Mutating a nanobody against a PA2169 family four-helix-bundle protein

The starting design is a 124-residue nanobody that sits against the helices of a PA2169 family four-helix-bundle protein from Pseudopedobacter, mainly through its CDR2 and CDR3 loops.

Target: MKNQMTSEILNDLVQINNDRMVGYEKALSELNDQDNDLKFLFLEMIHHSRSYKMALSTELNVLGTKTDADTTIGGKIYRAWMDIKVLFTGSDRKTILNNCEFGEDAAQNAYKMALADEDLPAHIRSLITEQKQELKLDHDQIKASRDQED

Starting design: QVQLQESGGGLVQAGGSLRLSCAASGRISSDYAMGWFRQAPGKEREFVATVLLSNGTAVYADFVKGRFTLSRDNAKNMVYLQMNSLKPEDTAVYYCGAVLIGGNVFKPDGYDYWGQGTQVTVSS

Structure prediction before any mutation:
């Protein structure tokens, strides 16, 4: 019972990070030669989410749960990155950053909701807490970049 | 298993051009980025440029500043680094690497495959 709930939480966060990678890949593809700074930034965001996904997947495997293919996204996780991904096409630099910030806000909310579960094992709670803090730094970096646009 | 082979290095005078090629043997997934690093004697391997195989997006180190252009030919499993306006400080061994997207494309430790390198020497 606890392992099933913890596994659902971990799987939801794996999906959030997978969606974040896909979203930033799409955003990256819309940038041009003048946006080399954002190319660096977005590739770092993709790298961070892959690292988070791998760490979460390791804990999921330790719990002995089924593969991601056998588990529906059963938590009521908002897949913000899939919604905003379609908005990147043809968008200018500021619009891209606005949509990325919306996705970062949703990721923060997903991690906040995961940490609200009182029954998380301590080491998993520590992992999710650390990832949330690192994602907050990413969020603030996106916001700062957006705020520099006139 | 993927093996990478660089070619196109050599000796060139300052202001000259070279085109480096990297051939990937075997199937490399479009989920990879391929790129170039360089290493001068006594220095660490440093990022030069990378291109995402899925969509052709390229990113360059600041020192490149429009002098190098990275391109890909997916049909031939090739990436090319066109190096123009070469300077003596560009002298290094240039390595082709491949990394699954989501790896750290800017750090050599993140790369899954490497070539053996090709020497570029720019004389003044």

Residues are numbered sequentially along each chain, not by an antibody scheme. CDR2 lies across target Leu28, Ser29, Lys39, Phe40 and Leu43, while CDR3 reaches target Glu25, Phe40, Leu43, His47 and Arg50. In the framework, Phe47 rests on target Phe40, and the backbone of Tyr60 hydrogen-bonds to target Asn36. All structures and outcomes here are computed predictions, and real binding may differ. Mutations are always in the binder, and each variant is built on and compared with the baseline, the best design so far.

1. Does Asn55Ile make a better or a worse binder? A better one, by prediction. In CDR2, asparagine touches only target Ser29, whereas isoleucine also lies against Glu25 and Leu28. Nearby, binder Thr57 gains a hydrogen bond to the backbone of target Leu28, and binder Leu52 shifts from that leucine to target Leu43. A branched nonpolar side chain probably covers this helix surface better than an amide. Ile55 joins the baseline.

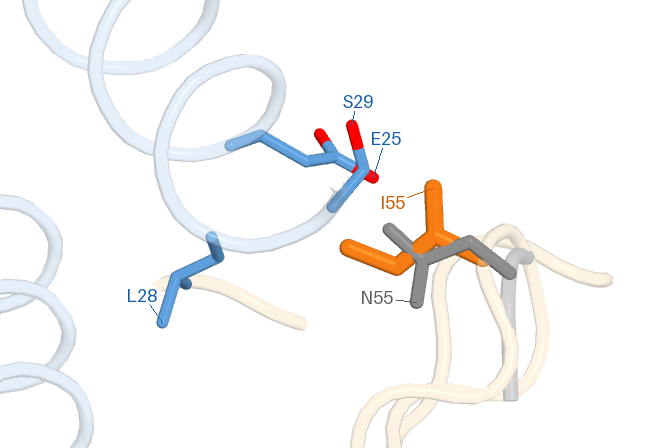
Asn55Ile beside target Glu25, Leu28 and Ser29, with the old side chain gray, the new one orange and target residues blue. In every panel, a dashed line is a polar contact in that particular model; the description keeps to bonds found in a majority of the models.

2. Is Leu52Tyr an improvement or a regression? A large predicted regression. Leu52 in CDR2 rests against target Leu43, and with tyrosine the nanobody cannot be placed reliably. The bulkier, polar-tipped ring may not fit this nonpolar spot. Leucine stays.

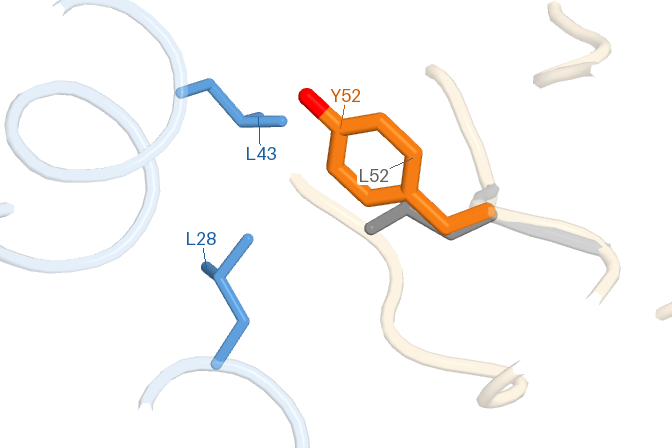
Leu52Tyr, laid onto the earlier design's pose, with target Leu28 and Leu43.

3. Should Gly102Thr be considered a downgrade? Yes, a steep one in the model. The backbone of Gly102 in CDR3 hydrogen-bonds to target His47, while the threonine variant has no dependable position on the target. A branched side chain may crowd the helix or disfavor the loop shape that glycine allows. Glycine is kept.

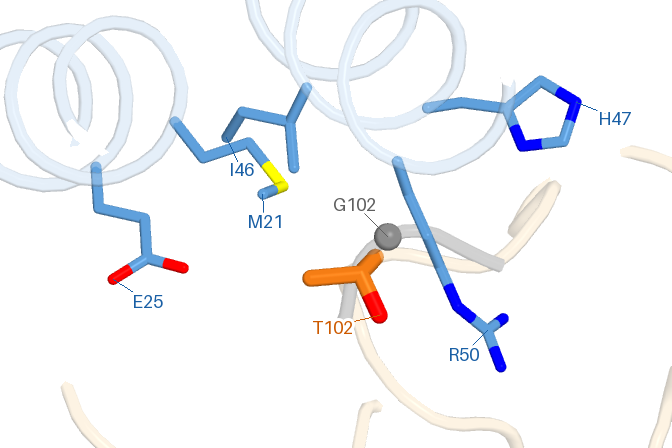
Gly102Thr with target Met21, Glu25, Ile46, His47 and Arg50.

4. Do Ala58Thr and Leu100Val together make the binder better or worse? Better, as computed. Position 58 in CDR2 keeps its backbone hydrogen bond to target Lys39, and position 100 in CDR3 still only grazes target Arg50. Binder Val59 loses contact with target Leu43. These contacts do not explain the gain, and neither mutation can be credited alone. Both enter the baseline.

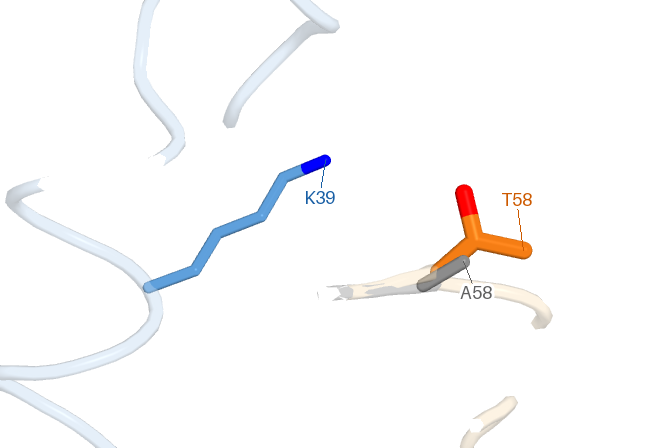
Ala58Thr with target Lys39.

5. Is the Ile101Arg variant an improvement or a regression? A severe modelled regression. Ile101 in CDR3 brushes target Met21, Glu25, Ile46 and Arg50, and arginine leaves the docking uncertain. Although it could in principle pair with Glu25, its length and charge may sit poorly near the nonpolar residues and Arg50. The baseline holds.

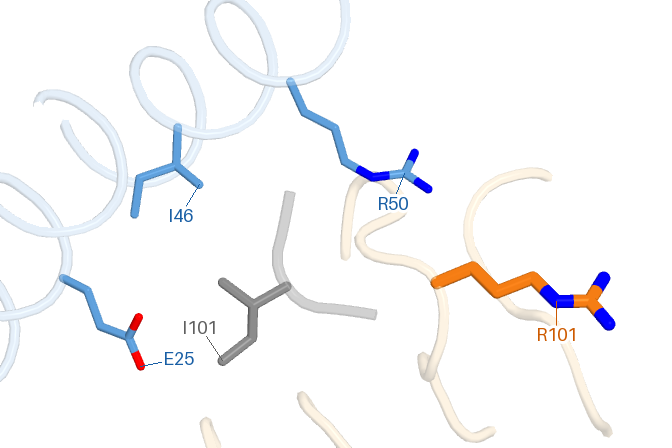
Ile101Arg, laid onto the earlier design's pose, with target Glu25, Ile46 and Arg50.

6. Should Thr57Tyr with Val105Leu count as a downgrade? Yes, a large one is predicted. Thr57 in CDR2 bonds to the backbone of target Leu28 and leans on Lys39, while Val105 in CDR3 just reaches target Leu43. With both enlarged, no convincing complex emerges. Crowding is plausible at either site, and both mutations are dropped.

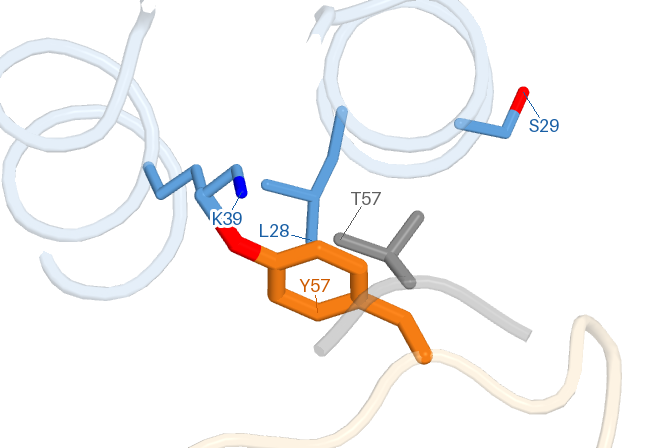
Thr57Tyr with target Leu28, Ser29 and Lys39.

7. Does Gly103Gln give a better or a worse binder? A worse one, the model suggests. At this CDR3 position, glycine and glutamine alike only skim target His47 and Arg50. The long neutral side chain seems to offer nothing in return for glycine's lost flexibility, and it is not kept.

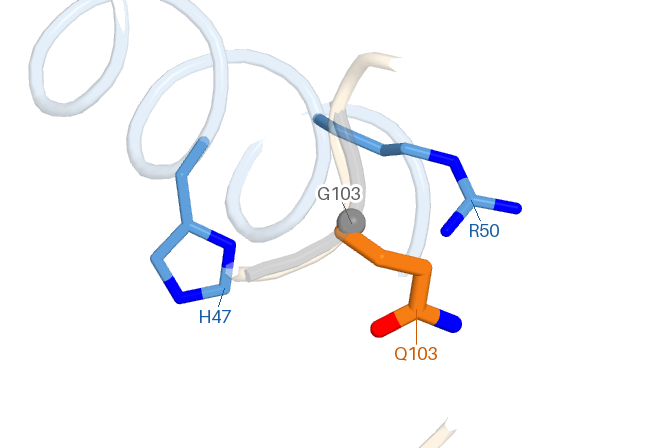
Gly103Gln with target His47 and Arg50.

8. Is Leu52Arg with Val100Ala an improvement or a regression? A major regression, by prediction. Arg52 keeps leucine's contact with target Leu43, adds Leu28 and forms a salt bridge with Glu25, but binder Ser54 loses its hydrogen bond to that glutamate. Ala100, like valine, hardly meets target Arg50. This variant alone cannot apportion the loss, and the baseline stands.

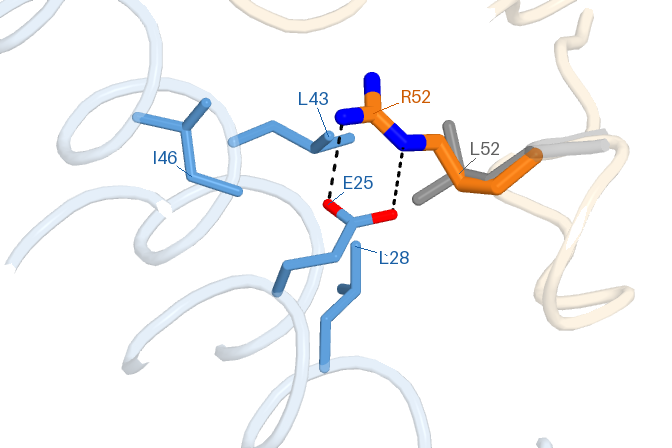
Leu52Arg with target Glu25, Leu28, Leu43 and Ile46.

9. Is Thr57Ser with Gly103Arg a downgrade? Yes, a large computed one. The nanobody no longer has a trustworthy placement. Serine retains a hydroxyl but lacks the methyl group that may steady Thr57 between target Leu28 and Lys39, and arginine brings positive charge near target Arg50. Either could be responsible, and neither is retained.

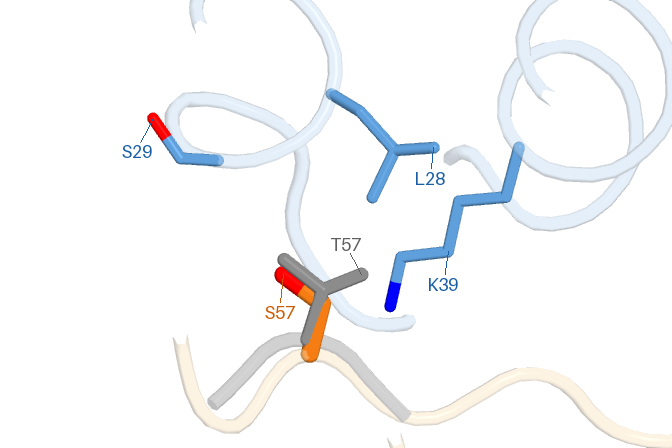
Thr57Ser with target Leu28, Ser29 and Lys39.

10. Does Gly103Tyr make the binder better or worse? Much worse, in the prediction. Where glycine lightly touches target His47 and Arg50, tyrosine lies against Arg50. Aromatic rings often pair well with arginine, so this contact does not explain the loss, though the ring may strain the loop. The baseline is unchanged.

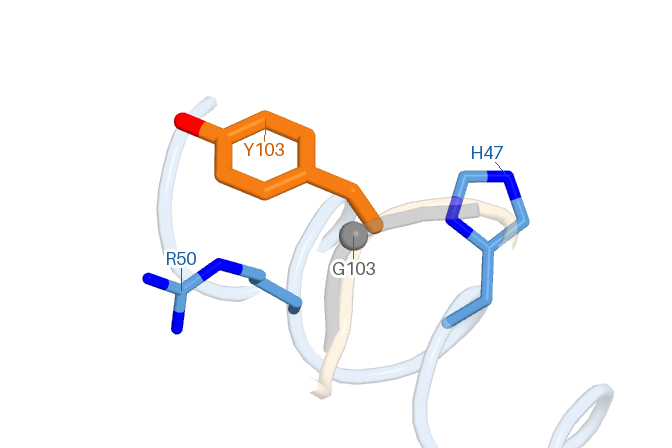
Gly103Tyr with target His47 and Arg50.

11. Is Val59Ala an improvement or a regression? A sharp predicted regression. Val59 in CDR2 nestles against target Lys39 and Phe40, and with alanine the binding arrangement becomes unclear. Trimming the side chain probably leaves a gap beside the phenyl ring and the lysine's hydrocarbon stem. Valine remains.

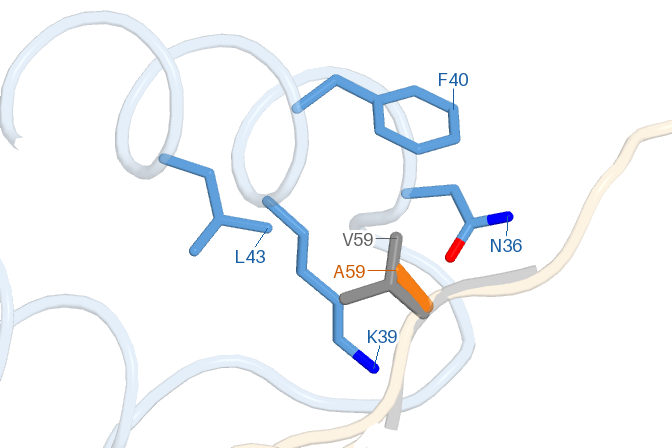
Val59Ala with target Asn36, Lys39, Phe40 and Leu43.

12. Should Leu52Pro with Asn104Phe be considered a downgrade? Yes, a heavy one as modelled. In the baseline, Leu52 meets target Leu43 and Asn104 in CDR3 meets target His47, but the variant cannot be docked with confidence. Proline may distort CDR2, or phenylalanine may crowd the histidine; the effects cannot be separated. Both are discarded.

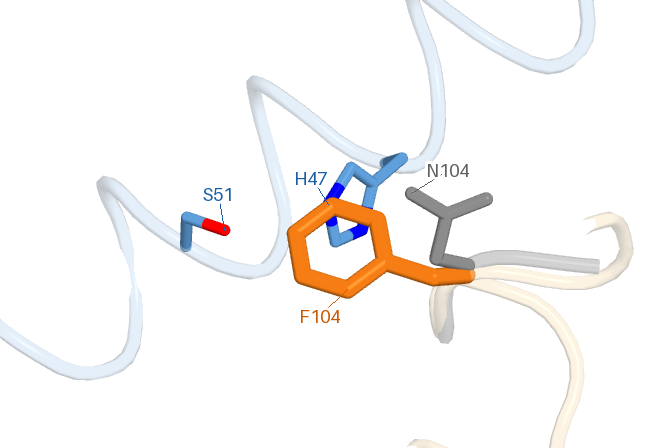
Asn104Phe, laid onto the earlier design's pose, with target His47 and Ser51.

13. Does Leu52Arg alone make a better or a worse binder? A far worse one is expected. The salt bridge to target Glu25 again appears as binder Ser54 loses its bond there. Contacts with target Leu28 and Leu43 even increase, yet placing a charge between those leucines probably costs more than it returns. This mutation suffices for a large loss without Val100Ala, and leucine stays.

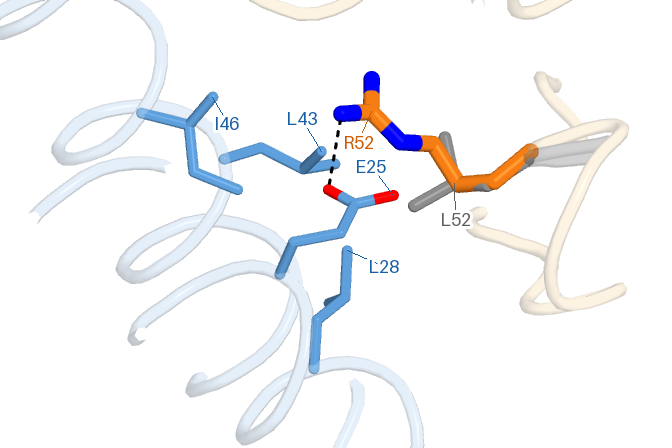
Leu52Arg beside target Glu25, Leu28, Leu43 and Ile46.

14. Is Val100Trp an improvement or a regression? A computed regression. Valine scarcely reaches target Arg50, whereas tryptophan presses on both Arg50 and Met21, and binder Ile101 gains contact with target Leu43. The added contacts leave the decline unexplained, and tryptophan is not adopted.

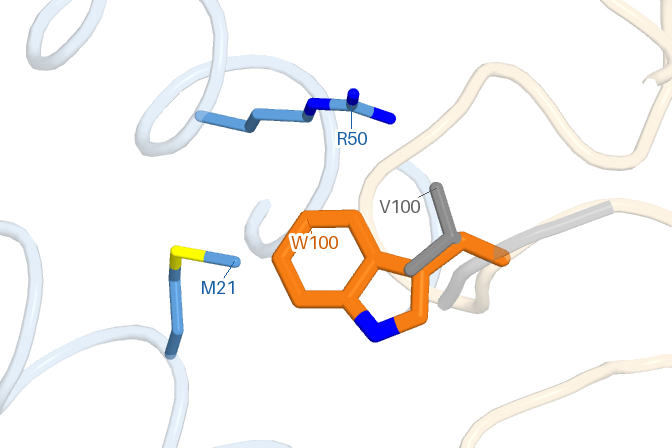
Val100Trp with target Met21 and Arg50.

15. Does Val59Ile count as a downgrade? Yes, by prediction. Isoleucine preserves valine's contacts with target Lys39 and Phe40 and extends to Leu43. Since alanine also loses, the site appears to suit valine's size, tolerating extra bulk better than a gap. The baseline keeps valine.

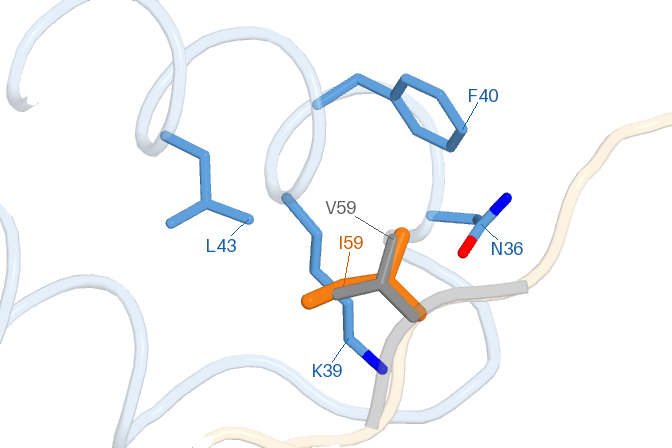
Val59Ile with target Asn36, Lys39, Phe40 and Leu43.

16. Does Val100Ala alone leave the binder better or worse? Worse, in the model. Both side chains make only glancing contact with target Arg50, so the interface offers no clear reason. With tryptophan also unfavorable, a medium-sized residue may best support the shape of CDR3. Val100 stays.

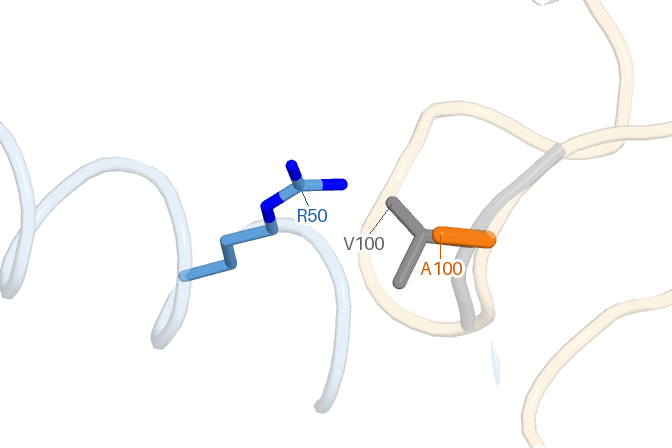
Val100Ala with target Arg50.

17. Is Ile55Ser an improvement or a regression? A large modelled regression. Isoleucine covers target Leu28 and Ser29, while serine merely brushes Ser29. Binder Ser54 and Thr57 lose their hydrogen bonds to target Glu25 and the Leu28 backbone, although neighboring residues gain some packing. Isoleucine's nonpolar bulk probably helps position CDR2 for those bonds, and it is retained.

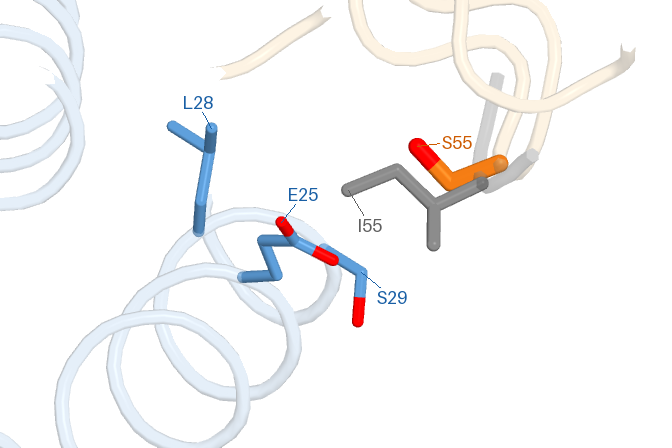
Ile55Ser with target Glu25, Leu28 and Ser29.

18. Should Gly103Asp be considered a downgrade? No, it is a predicted upgrade. Glycine only skims target His47 and Arg50, whereas aspartate forms a salt bridge with Arg50. Because glutamine and tyrosine both lose here, the benefit probably comes from a short, negatively charged side chain rather than from filling space. Asp103 joins the baseline.

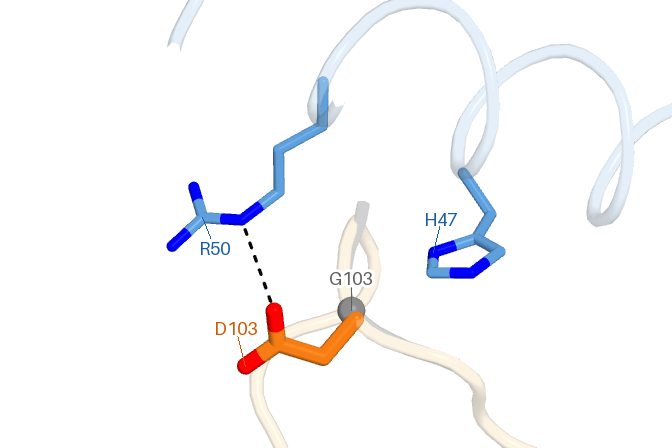
Gly103Asp with target His47 and Arg50.

The best design overall carries Asn55Ile, Ala58Thr, Leu100Val and Gly103Asp. It is predicted to bind far better than the starting design, with a confidently modelled interface.

Final design: QVQLQESGGGLVQAGGSLRLSCAASGRISSDYAMGWFRQAPGKEREFVATVLLSIGTTVYADFVKGRFTLSRDNAKNMVYLQMNSLKPEDTAVYYCGAVVIGDNVFKPDGYDYWGQGTQVTVSS

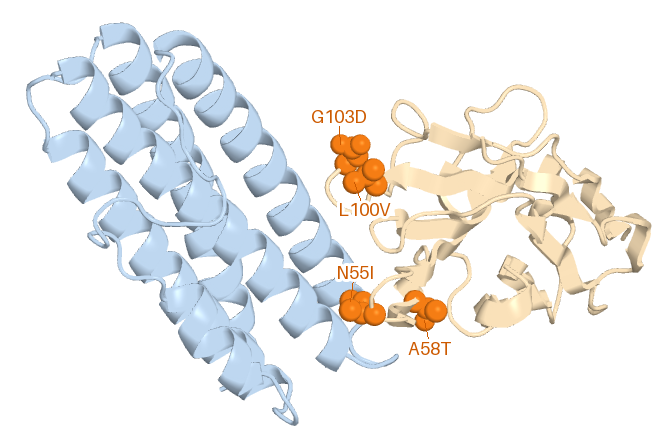
The whole final complex, with the target pale blue, the binder pale orange and side chains that differ from the start as orange spheres.

Against this target, the predictions favor closely fitted nonpolar side chains: binder Ile55 over target Glu25, Leu28 and Ser29, Leu52 on target Leu43, and Val59 on target Lys39 and Phe40. Binder Phe47 and Phe106, never varied, add aromatic packing around target Phe40.

Around these, they favor small polar partners: binder Ser54 for target Glu25, Thr57 for the target's Leu28 backbone, Asn104 against target His47 and an acidic Asp103 for target Arg50. The binder's backbone at Thr58, Tyr60 and Gly102 bonds to target Lys39, Asn36 and His47, respectively. Thr58 and Val100 improve on the original residues as a pair, and valine outperforms both alanine and tryptophan at 100.

The predictions disfavor tyrosine or arginine at binder position 52, serine at 55, shrinking or enlarging Val59, arginine at 101, threonine in place of Gly102 and large neutral residues at 103. Extra contacts alone do not promise better predicted binding, and even a salt bridge can accompany a loss when it puts charge on a nonpolar patch and displaces an existing hydrogen bond.